# Nanobody edits against ribosomal protein bS6

Target, small ribosomal subunit protein bS6 from Chloroflexota: MRNYELTVILTPTIAEEDIPQAMQKLQELVTKNGGTITDTQHWGRRRLSYPIEHHTEGNYVTMKLGLEPEKARDLETSLNIAEEYLRYLLLKVSD

Starting nanobody (VHH), the binder: QVQLVESGGGLVQPGRSLRLSCAASGYISLGSDIAWYRQAPGKQRELVASIFKRDRTDYADSVKGRFTISRDNGKNTVYLQMNSLKPEDTAVYYCNVPLANYWGQGTQVTVSS

Folding the sequences together gives this model.
């Protein structure tokens, strides 16, 4: 079990009132892939530094989580195929 | 702290090829947005190629058809294949993870007779 930081940008097509449900779905995706979430923060709708798939903004979510290193690729695969996540970045934090 | 390391640069003759690599010193997912930039002496840093989620790619007009950005499945490495190199491709090449604003130290590519 190692410490990771995950950043996800939610597509702006998700309505503001649906953001809590989208975050819950993201949390469930993380736990289904073996992650143990220790912190979740929603930074709100933020402007992207450059357009992604014609979007100029998105909702930033960050998480701190514990994850076995061999599960990191499974989590990335799940994030990569889902349409609701414009971008993601998974980083291992120094022990 | 995670560091990005570019490698594969060098001195080559016009028309030859080089493959650049961008690797992280720790774990960083390179399955999202990664970009290659270059900076020639006295010029501003310019975007060369980008790879996005699901391996969608985009290129600067000056390199289309000659450069290919890719990443290795399951490996923490992004590549820039540079074919048909020209003297105007001479620059320091950097990889960048925009979401984390991480940059490498760069690798020198020199194309000359």
């Amino acid at each position: 079990m190692r410490n990771y930081e995950l950043t996800v940008i939610l597509t702006p097509t998700i309505a503001e009132e649906d953001i809590p449900q989208a975050m819950q779905k993201l949390q469930e995706l993380v736990t289904k892939n073996g992650g143990t979430i220790t912190d979740t923060q929603h930074w709100g709708r933020r402007r992207l530094s450059y357009p992604i798939e014609h979007h100029t903004e998105g909702n930033y979510v960050t998480m701190k989580l514990g994850l076995e290193p061999e599960k990191a690729r499974d989590l990335e695969t799940s994030l990569n195929i889902a349409e609701e996540y414009l971008r993601y970045l998974l980083l291992k934090v120094s022990d | 702290q995670v560091q990005l390391v570019e490698s594969g640069g060098g001195l080559v003759q016009p028309g030859r090829s080089l493959r650049l690599s961008c690797a992280a010193s720790g774990y960083i997912s390179l399955g999202s947005d990664i970009a290659w930039y270059r900076q020639a002496p006295g010029k501003q840093r310019e975007l060369v190629a980008s790879i996005f989620k699901r391996d969608r790619t985009d290129y600067a007009d000056s390199v289309k058809g000659r450069f290919t950005i890719s990443r290795d499945n399951g490996k923490n490495t992004v590549y820039l294949q540079m074919n048909s190199l020209k003297p105007e491709d001479t620059a320091v090449y950097y990889c960048n993870v925009p979401l984390a604003n991480y940059w490498g130290q760069g690798t020198q590519v020199t194309v000359s007779s």

The site centres on a target strand running from R87 to K92, with neighbouring strand residues Y4, T7, I9 and Y60. A helix bearing R73 and E76 lies on one side, and a loop bearing Y50 on the other. The binder's CDR1 initially pairs with the strand through backbone hydrogen bonds, while CDR3 covers its nonpolar surface. Numbering is sequential along each chain and follows no antibody scheme.

All structures and binding outcomes here come from computation, not experiment. Each trial edits the baseline, the best design so far, which changes only when a trial improves on it.

## Trial 1: Y27R and P98F

With Y27R in CDR1 and P98F in CDR3, predicted affinity decreases. Binder Y27 packs against target Y4, L90 and K92 and hydrogen-bonds to E76, while binder P98 rests on target Y50. The variant cannot be placed reliably, and neither edit can be blamed alone.

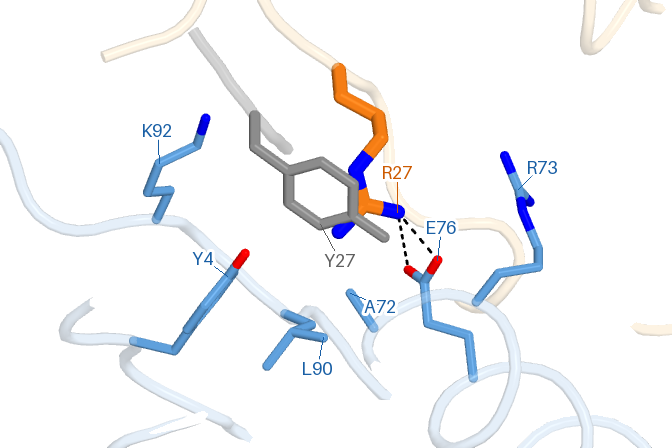
Y27R beside target Y4, E76, L90 and K92, with the old side chain gray, the new one orange and target residues blue. These views use one predicted model apiece and draw its polar contacts as dashes; the discussion ignores those that don't recur across predictions.

## Trial 2: R54L

R54L in CDR2 leaves predicted affinity about the same. Leucine gives up arginine's salt bridge to target E83 and its contacts with I81, but keeps the backbone hydrogen bond to N80 and packs against that residue. The salt bridge appears dispensable.

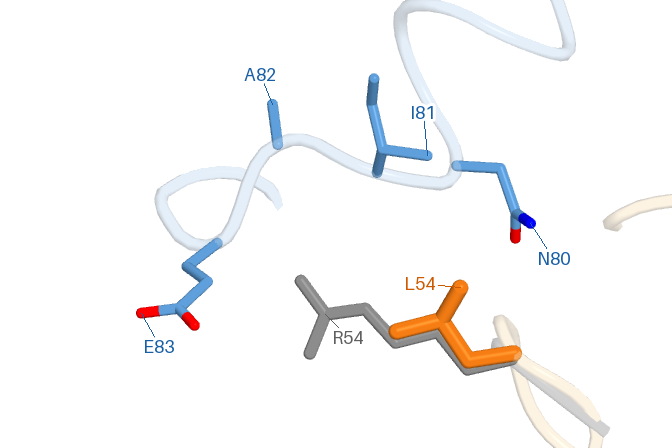
R54L beside target N80, I81 and E83.

## Trial 3: S29H

The CDR1 edit S29H makes little difference to predicted binding. Serine pairs backbones with target L90, whereas histidine packs against and hydrogen-bonds to target E76. Binder Y27 loses its own bond to E76, so this looks like an exchange of contacts with no net gain.

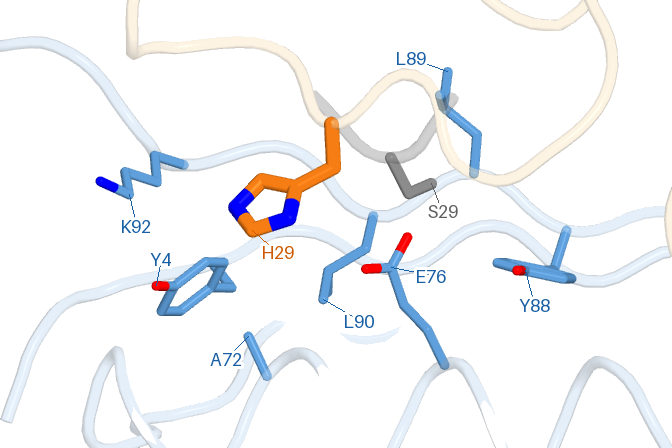
S29H beside target E76, Y88 and L90.

## Trial 4: D33N and K53R

Together, D33N in CDR1 and K53R in CDR2 leave predicted affinity essentially unchanged. Neutral asparagine replaces the salt bridge to target R87 with a hydrogen bond and still bonds to Y50. Arginine, like lysine, reaches the target backbone at A82 and Y85. Both preserve similar polar contacts, though opposing effects could cancel.

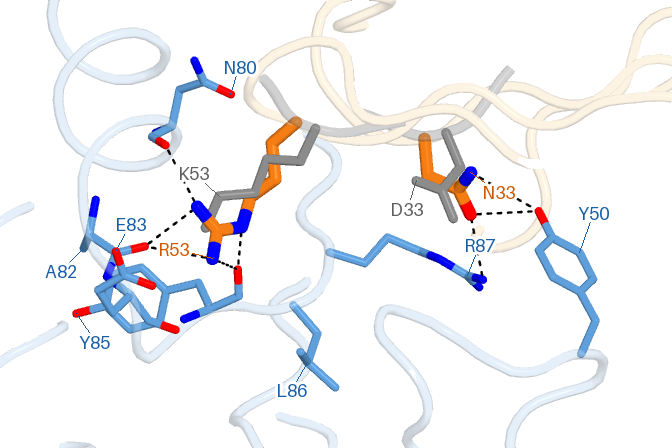
K53R and D33N beside target Y50, A82, Y85 and R87.

## Trial 5: S29N

S29N is predicted to bind about as well as the baseline. Asparagine packs against target E76 and gives up the pairing with L90. Binder Y27 loses several contacts, while binder S32 picks up target L89. As with histidine, CDR1 seems to rearrange at little cost.

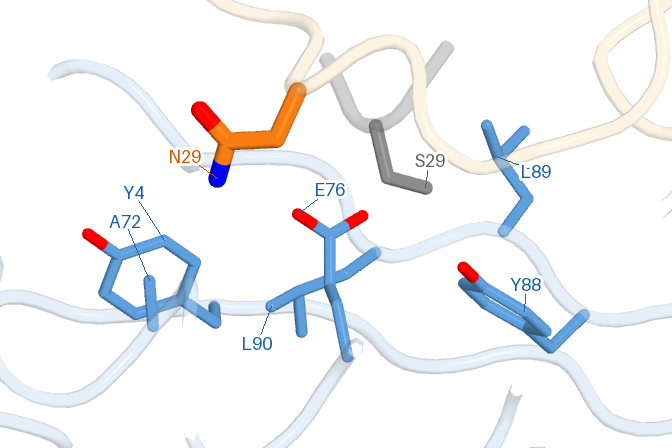
S29N beside target E76, L89 and L90.

## Trial 6: K53T

K53T is predicted to bind worse. Lysine hydrogen-bonds to the target backbone at L79, A82 and Y85, while threonine bonds only to R87. Since arginine was tolerated alongside D33N, this pose probably favors a long, positive side chain that can reach those carbonyls.

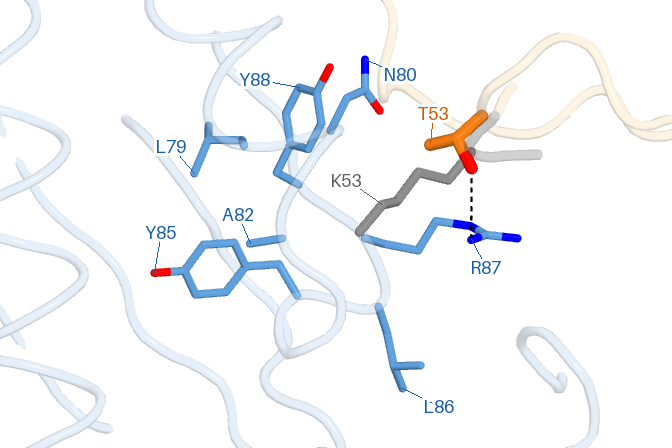
K53T beside target L79, A82, Y85 and R87.

## Trial 7: Y27H and A100F

Combining Y27H in CDR1 with A100F in CDR3 increases predicted affinity, and both edits enter the baseline. Histidine loses tyrosine's contacts and only grazes target K92. At position 100, alanine scarcely reaches target L89, but phenylalanine packs against T7, I9, Y60, R87, Y88 and L89.

The pose shifts: binder L99, which previously covered this patch, moves toward target L48, Y50 and I52. Burying more nonpolar surface could explain the gain, although this trial alone cannot separate the edits.

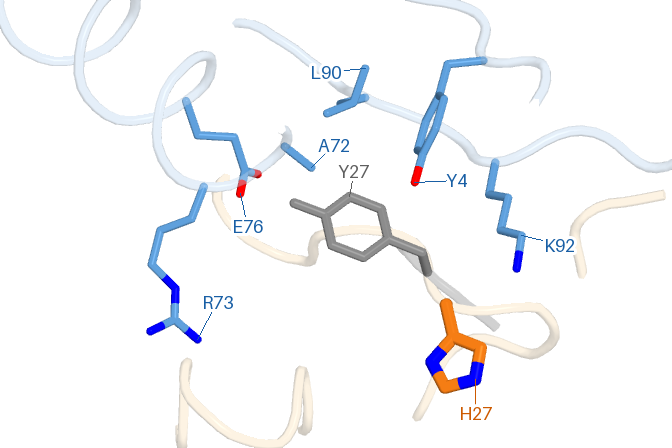
Y27H beside target Y4, E76, L90 and K92.

## Trial 8: L99M

With L99M in CDR3, predicted affinity decreases sharply. Leucine packs among target I9, L48, Y50, I52 and R87, and its backbone bonds to Y60. The methionine variant has no dependable pose. Both residues are hydrophobic, so leucine's branched, less flexible shape may be what matters.

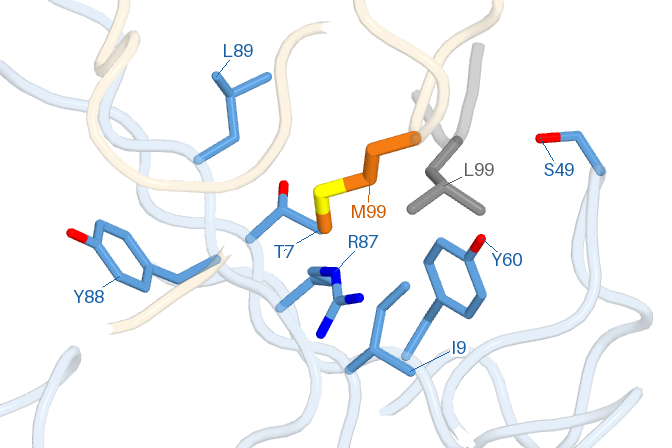
L99M beside target I9, S49, Y60 and R87.

## Trial 9: F100L

Predicted affinity holds roughly steady with F100L. Of the phenylalanine's target partners, leucine keeps only L89. The pose shifts, however, and binder S32 regains contact with target Y88 while binder A35 meets Y50. These contacts may compensate for the smaller hydrophobic side chain.

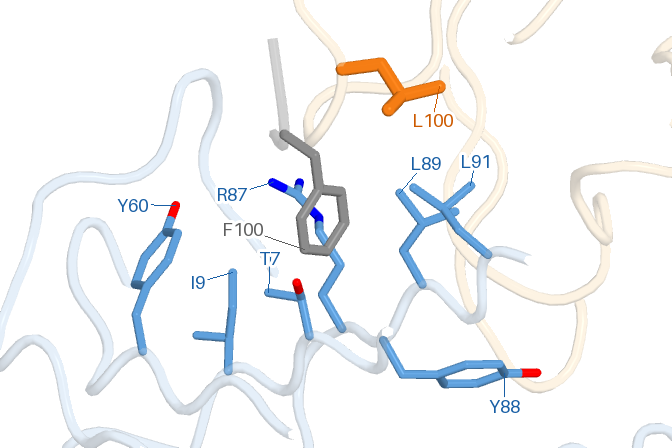
F100L beside target T7, I9, Y60 and L89.

## Trial 10: H27Y

Reverting with H27Y leaves predicted affinity about level, so histidine stays. Tyrosine restores packing on target Y4, L90 and K92, the hydrogen bond to E76 and backbone pairing with K92, without evident benefit. This variant differs from the start only by A100F, which points to that edit as the source of the gain in trial 7.

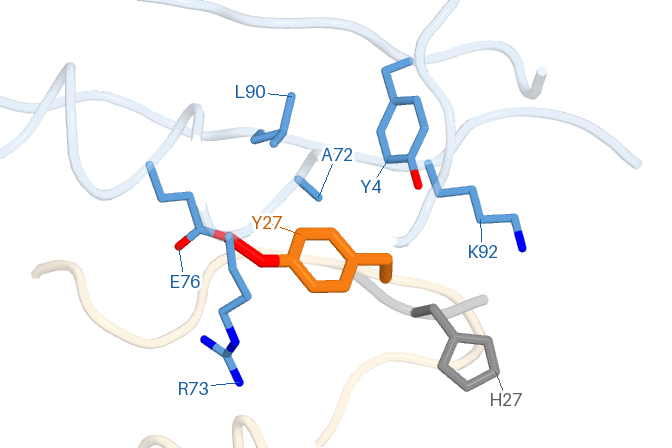
H27Y beside target Y4, E76, L90 and K92.

## Trial 11: L30R

L30R in CDR1 is predicted to bind better and joins the baseline. Leucine has no consistent target contact. Arginine reaches the target helix, forming a salt bridge with E76 and hydrogen bonds to T77 and the R73 backbone, despite R73's like charge. Binder H27 also gains a bond to E76, and binder G31 pairs backbones with target Y88. A long polar side chain seems to suit this charged surface.

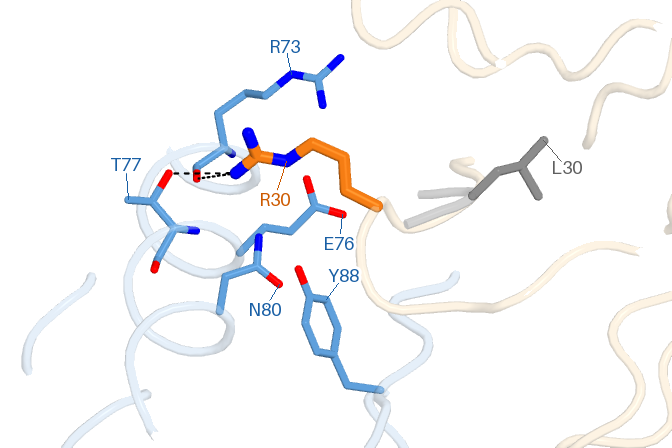
L30R beside target R73, E76 and T77, with the old binder laid onto the new pose.

## Trial 12: F100Y

F100Y is predicted to bind far worse. Phenylalanine sits against the patch around target I9, Y60 and L89, and adding just a hydroxyl leaves no reliable pose. That group may be too bulky there, or be buried without a hydrogen-bond partner.

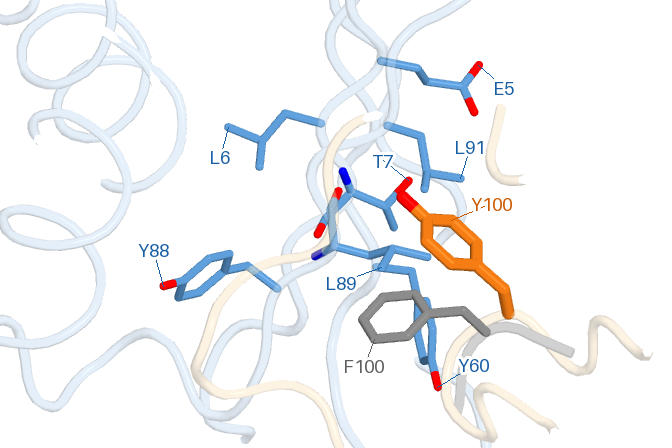
F100Y beside target T7, Y60 and L89, with the variant laid onto the earlier design's pose.

## Trial 13: S32G

Predicted affinity decreases with S32G in CDR1. In the current baseline, serine hydrogen-bonds to the backbone of target Y88. Glycine makes no lasting contact, and neighbouring binder G31 also loses its pairing with Y88. Removing the side chain probably both frees the loop and costs it an anchor.

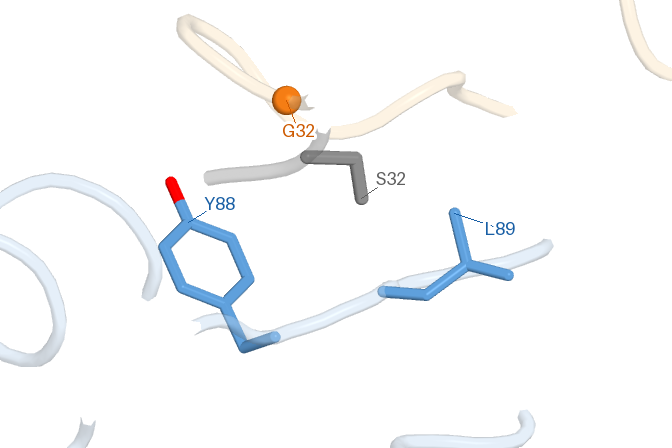
S32G beside target Y88 and L89.

## Trial 14: F100G

F100G lowers predicted affinity. Glycine cannot replace the ring's packing around target I9, Y60 and L89, and the pose shifts. Binder A35 and L47 now meet target Y50, but binder H27 loses E76. Unlike leucine, glycine offers no hydrophobic side chain, which may be why rearranging does not make up the loss.

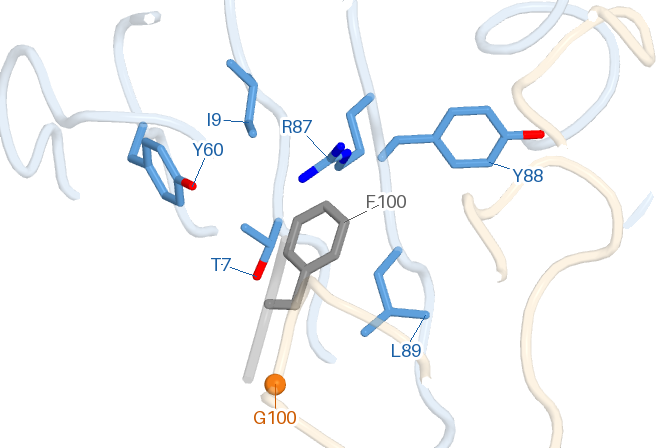
F100G beside target T7, I9, Y60 and L89.

## Trial 15: S32Q

With S32Q, predicted affinity increases, and the edit is carried forward. Glutamine keeps serine's hydrogen bond to the target Y88 backbone and is long enough to pack against L89 too. Binder I28 regains target L89, and binder H27 packs on Y4 and pairs backbones with K92. Although binder S29 and G31 lose bonds to Y88, CDR1 plausibly fits the strand better overall.

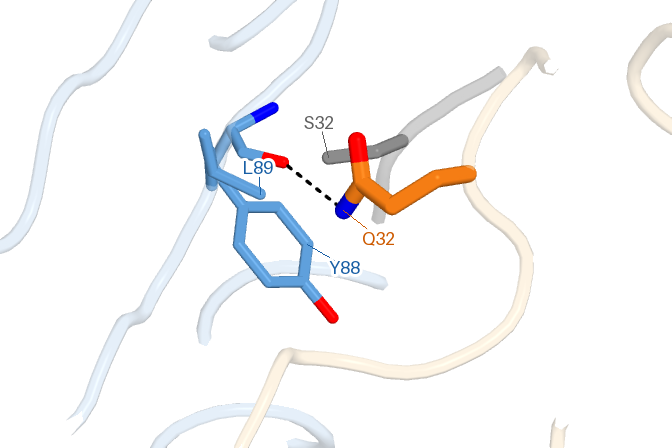
S32Q beside target Y88 and L89.

## Trial 16: F100Q

F100Q causes a large decrease in predicted affinity. The ring packed against target I9, Y60 and L89 gives way to a polar amide, and the binder can no longer be placed with confidence. As with tyrosine, the patch appears to disfavor a polar group.

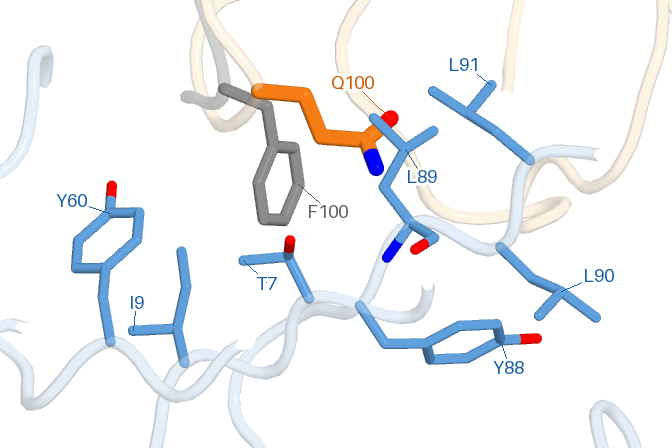
F100Q beside target I9, Y60 and L89, with the variant laid onto the earlier design's pose.

## Trial 17: I28Q and F100Y

The variant with I28Q in CDR1 and F100Y in CDR3 is predicted to bind much worse. Isoleucine packs against target L89 and L91, and phenylalanine covers the adjoining patch. With polar groups at both positions, no trustworthy pose emerges. F100Y was already damaging alone, so the effect of I28Q remains unknown.

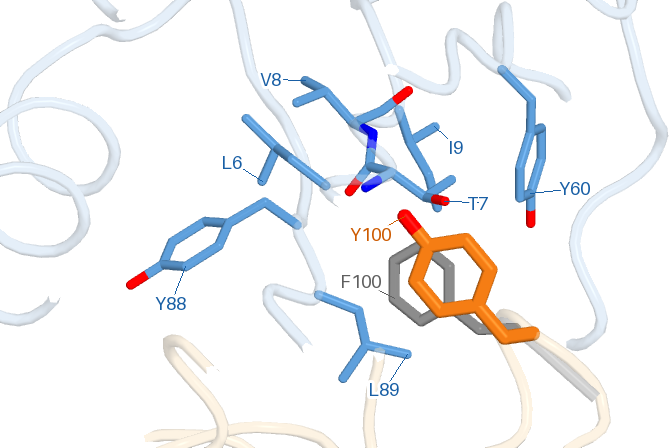
F100Y beside target I9, Y60 and L89, with the variant laid onto the earlier design's pose.

## Final design

The best design, from trial 15, carries Y27H, L30R, S32Q and A100F: QVQLVESGGGLVQPGRSLRLSCAASGHISRGQDIAWYRQAPGKQRELVASIFKRDRTDYADSVKGRFTISRDNGKNTVYLQMNSLKPEDTAVYYCNVPLFNYWGQGTQVTVSS

It is predicted to bind far better than the start, with a confidently modelled interface.

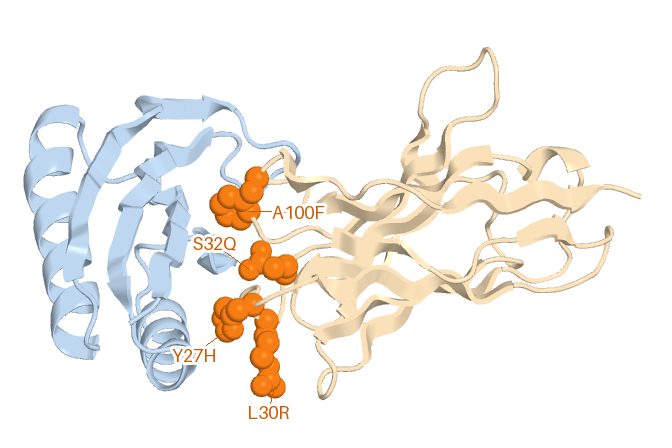
The whole final complex, with the target pale blue, the binder pale orange and side chains that differ from the start as orange spheres.

## What this target wants from a binder

The predictions favor a hydrophobic CDR3 anchor, with leucine at binder position 99 near target L48, Y50 and I52, and phenylalanine at 100 over I9, Y60 and L89. Leucine at 100 is tolerated in a shifted pose.

In CDR1, they favor glutamine at 32, which both bonds to the target Y88 backbone and packs on L89. Arginine is preferred to leucine at 30, beside the target helix, although its salt bridge to E76 does not persist in the final model. Position 27 accepts histidine or tyrosine, and positions 29 and 54 tolerated the edits tried. Binder D33 keeps its contacts with target Y50 and R87, but its charge is not shown to be essential.

The predictions disfavor methionine at 99, tyrosine or glutamine at 100, and glycine at 32 or 100. Shortening binder K53 to threonine is also disfavored, though that was tried only in the starting pose.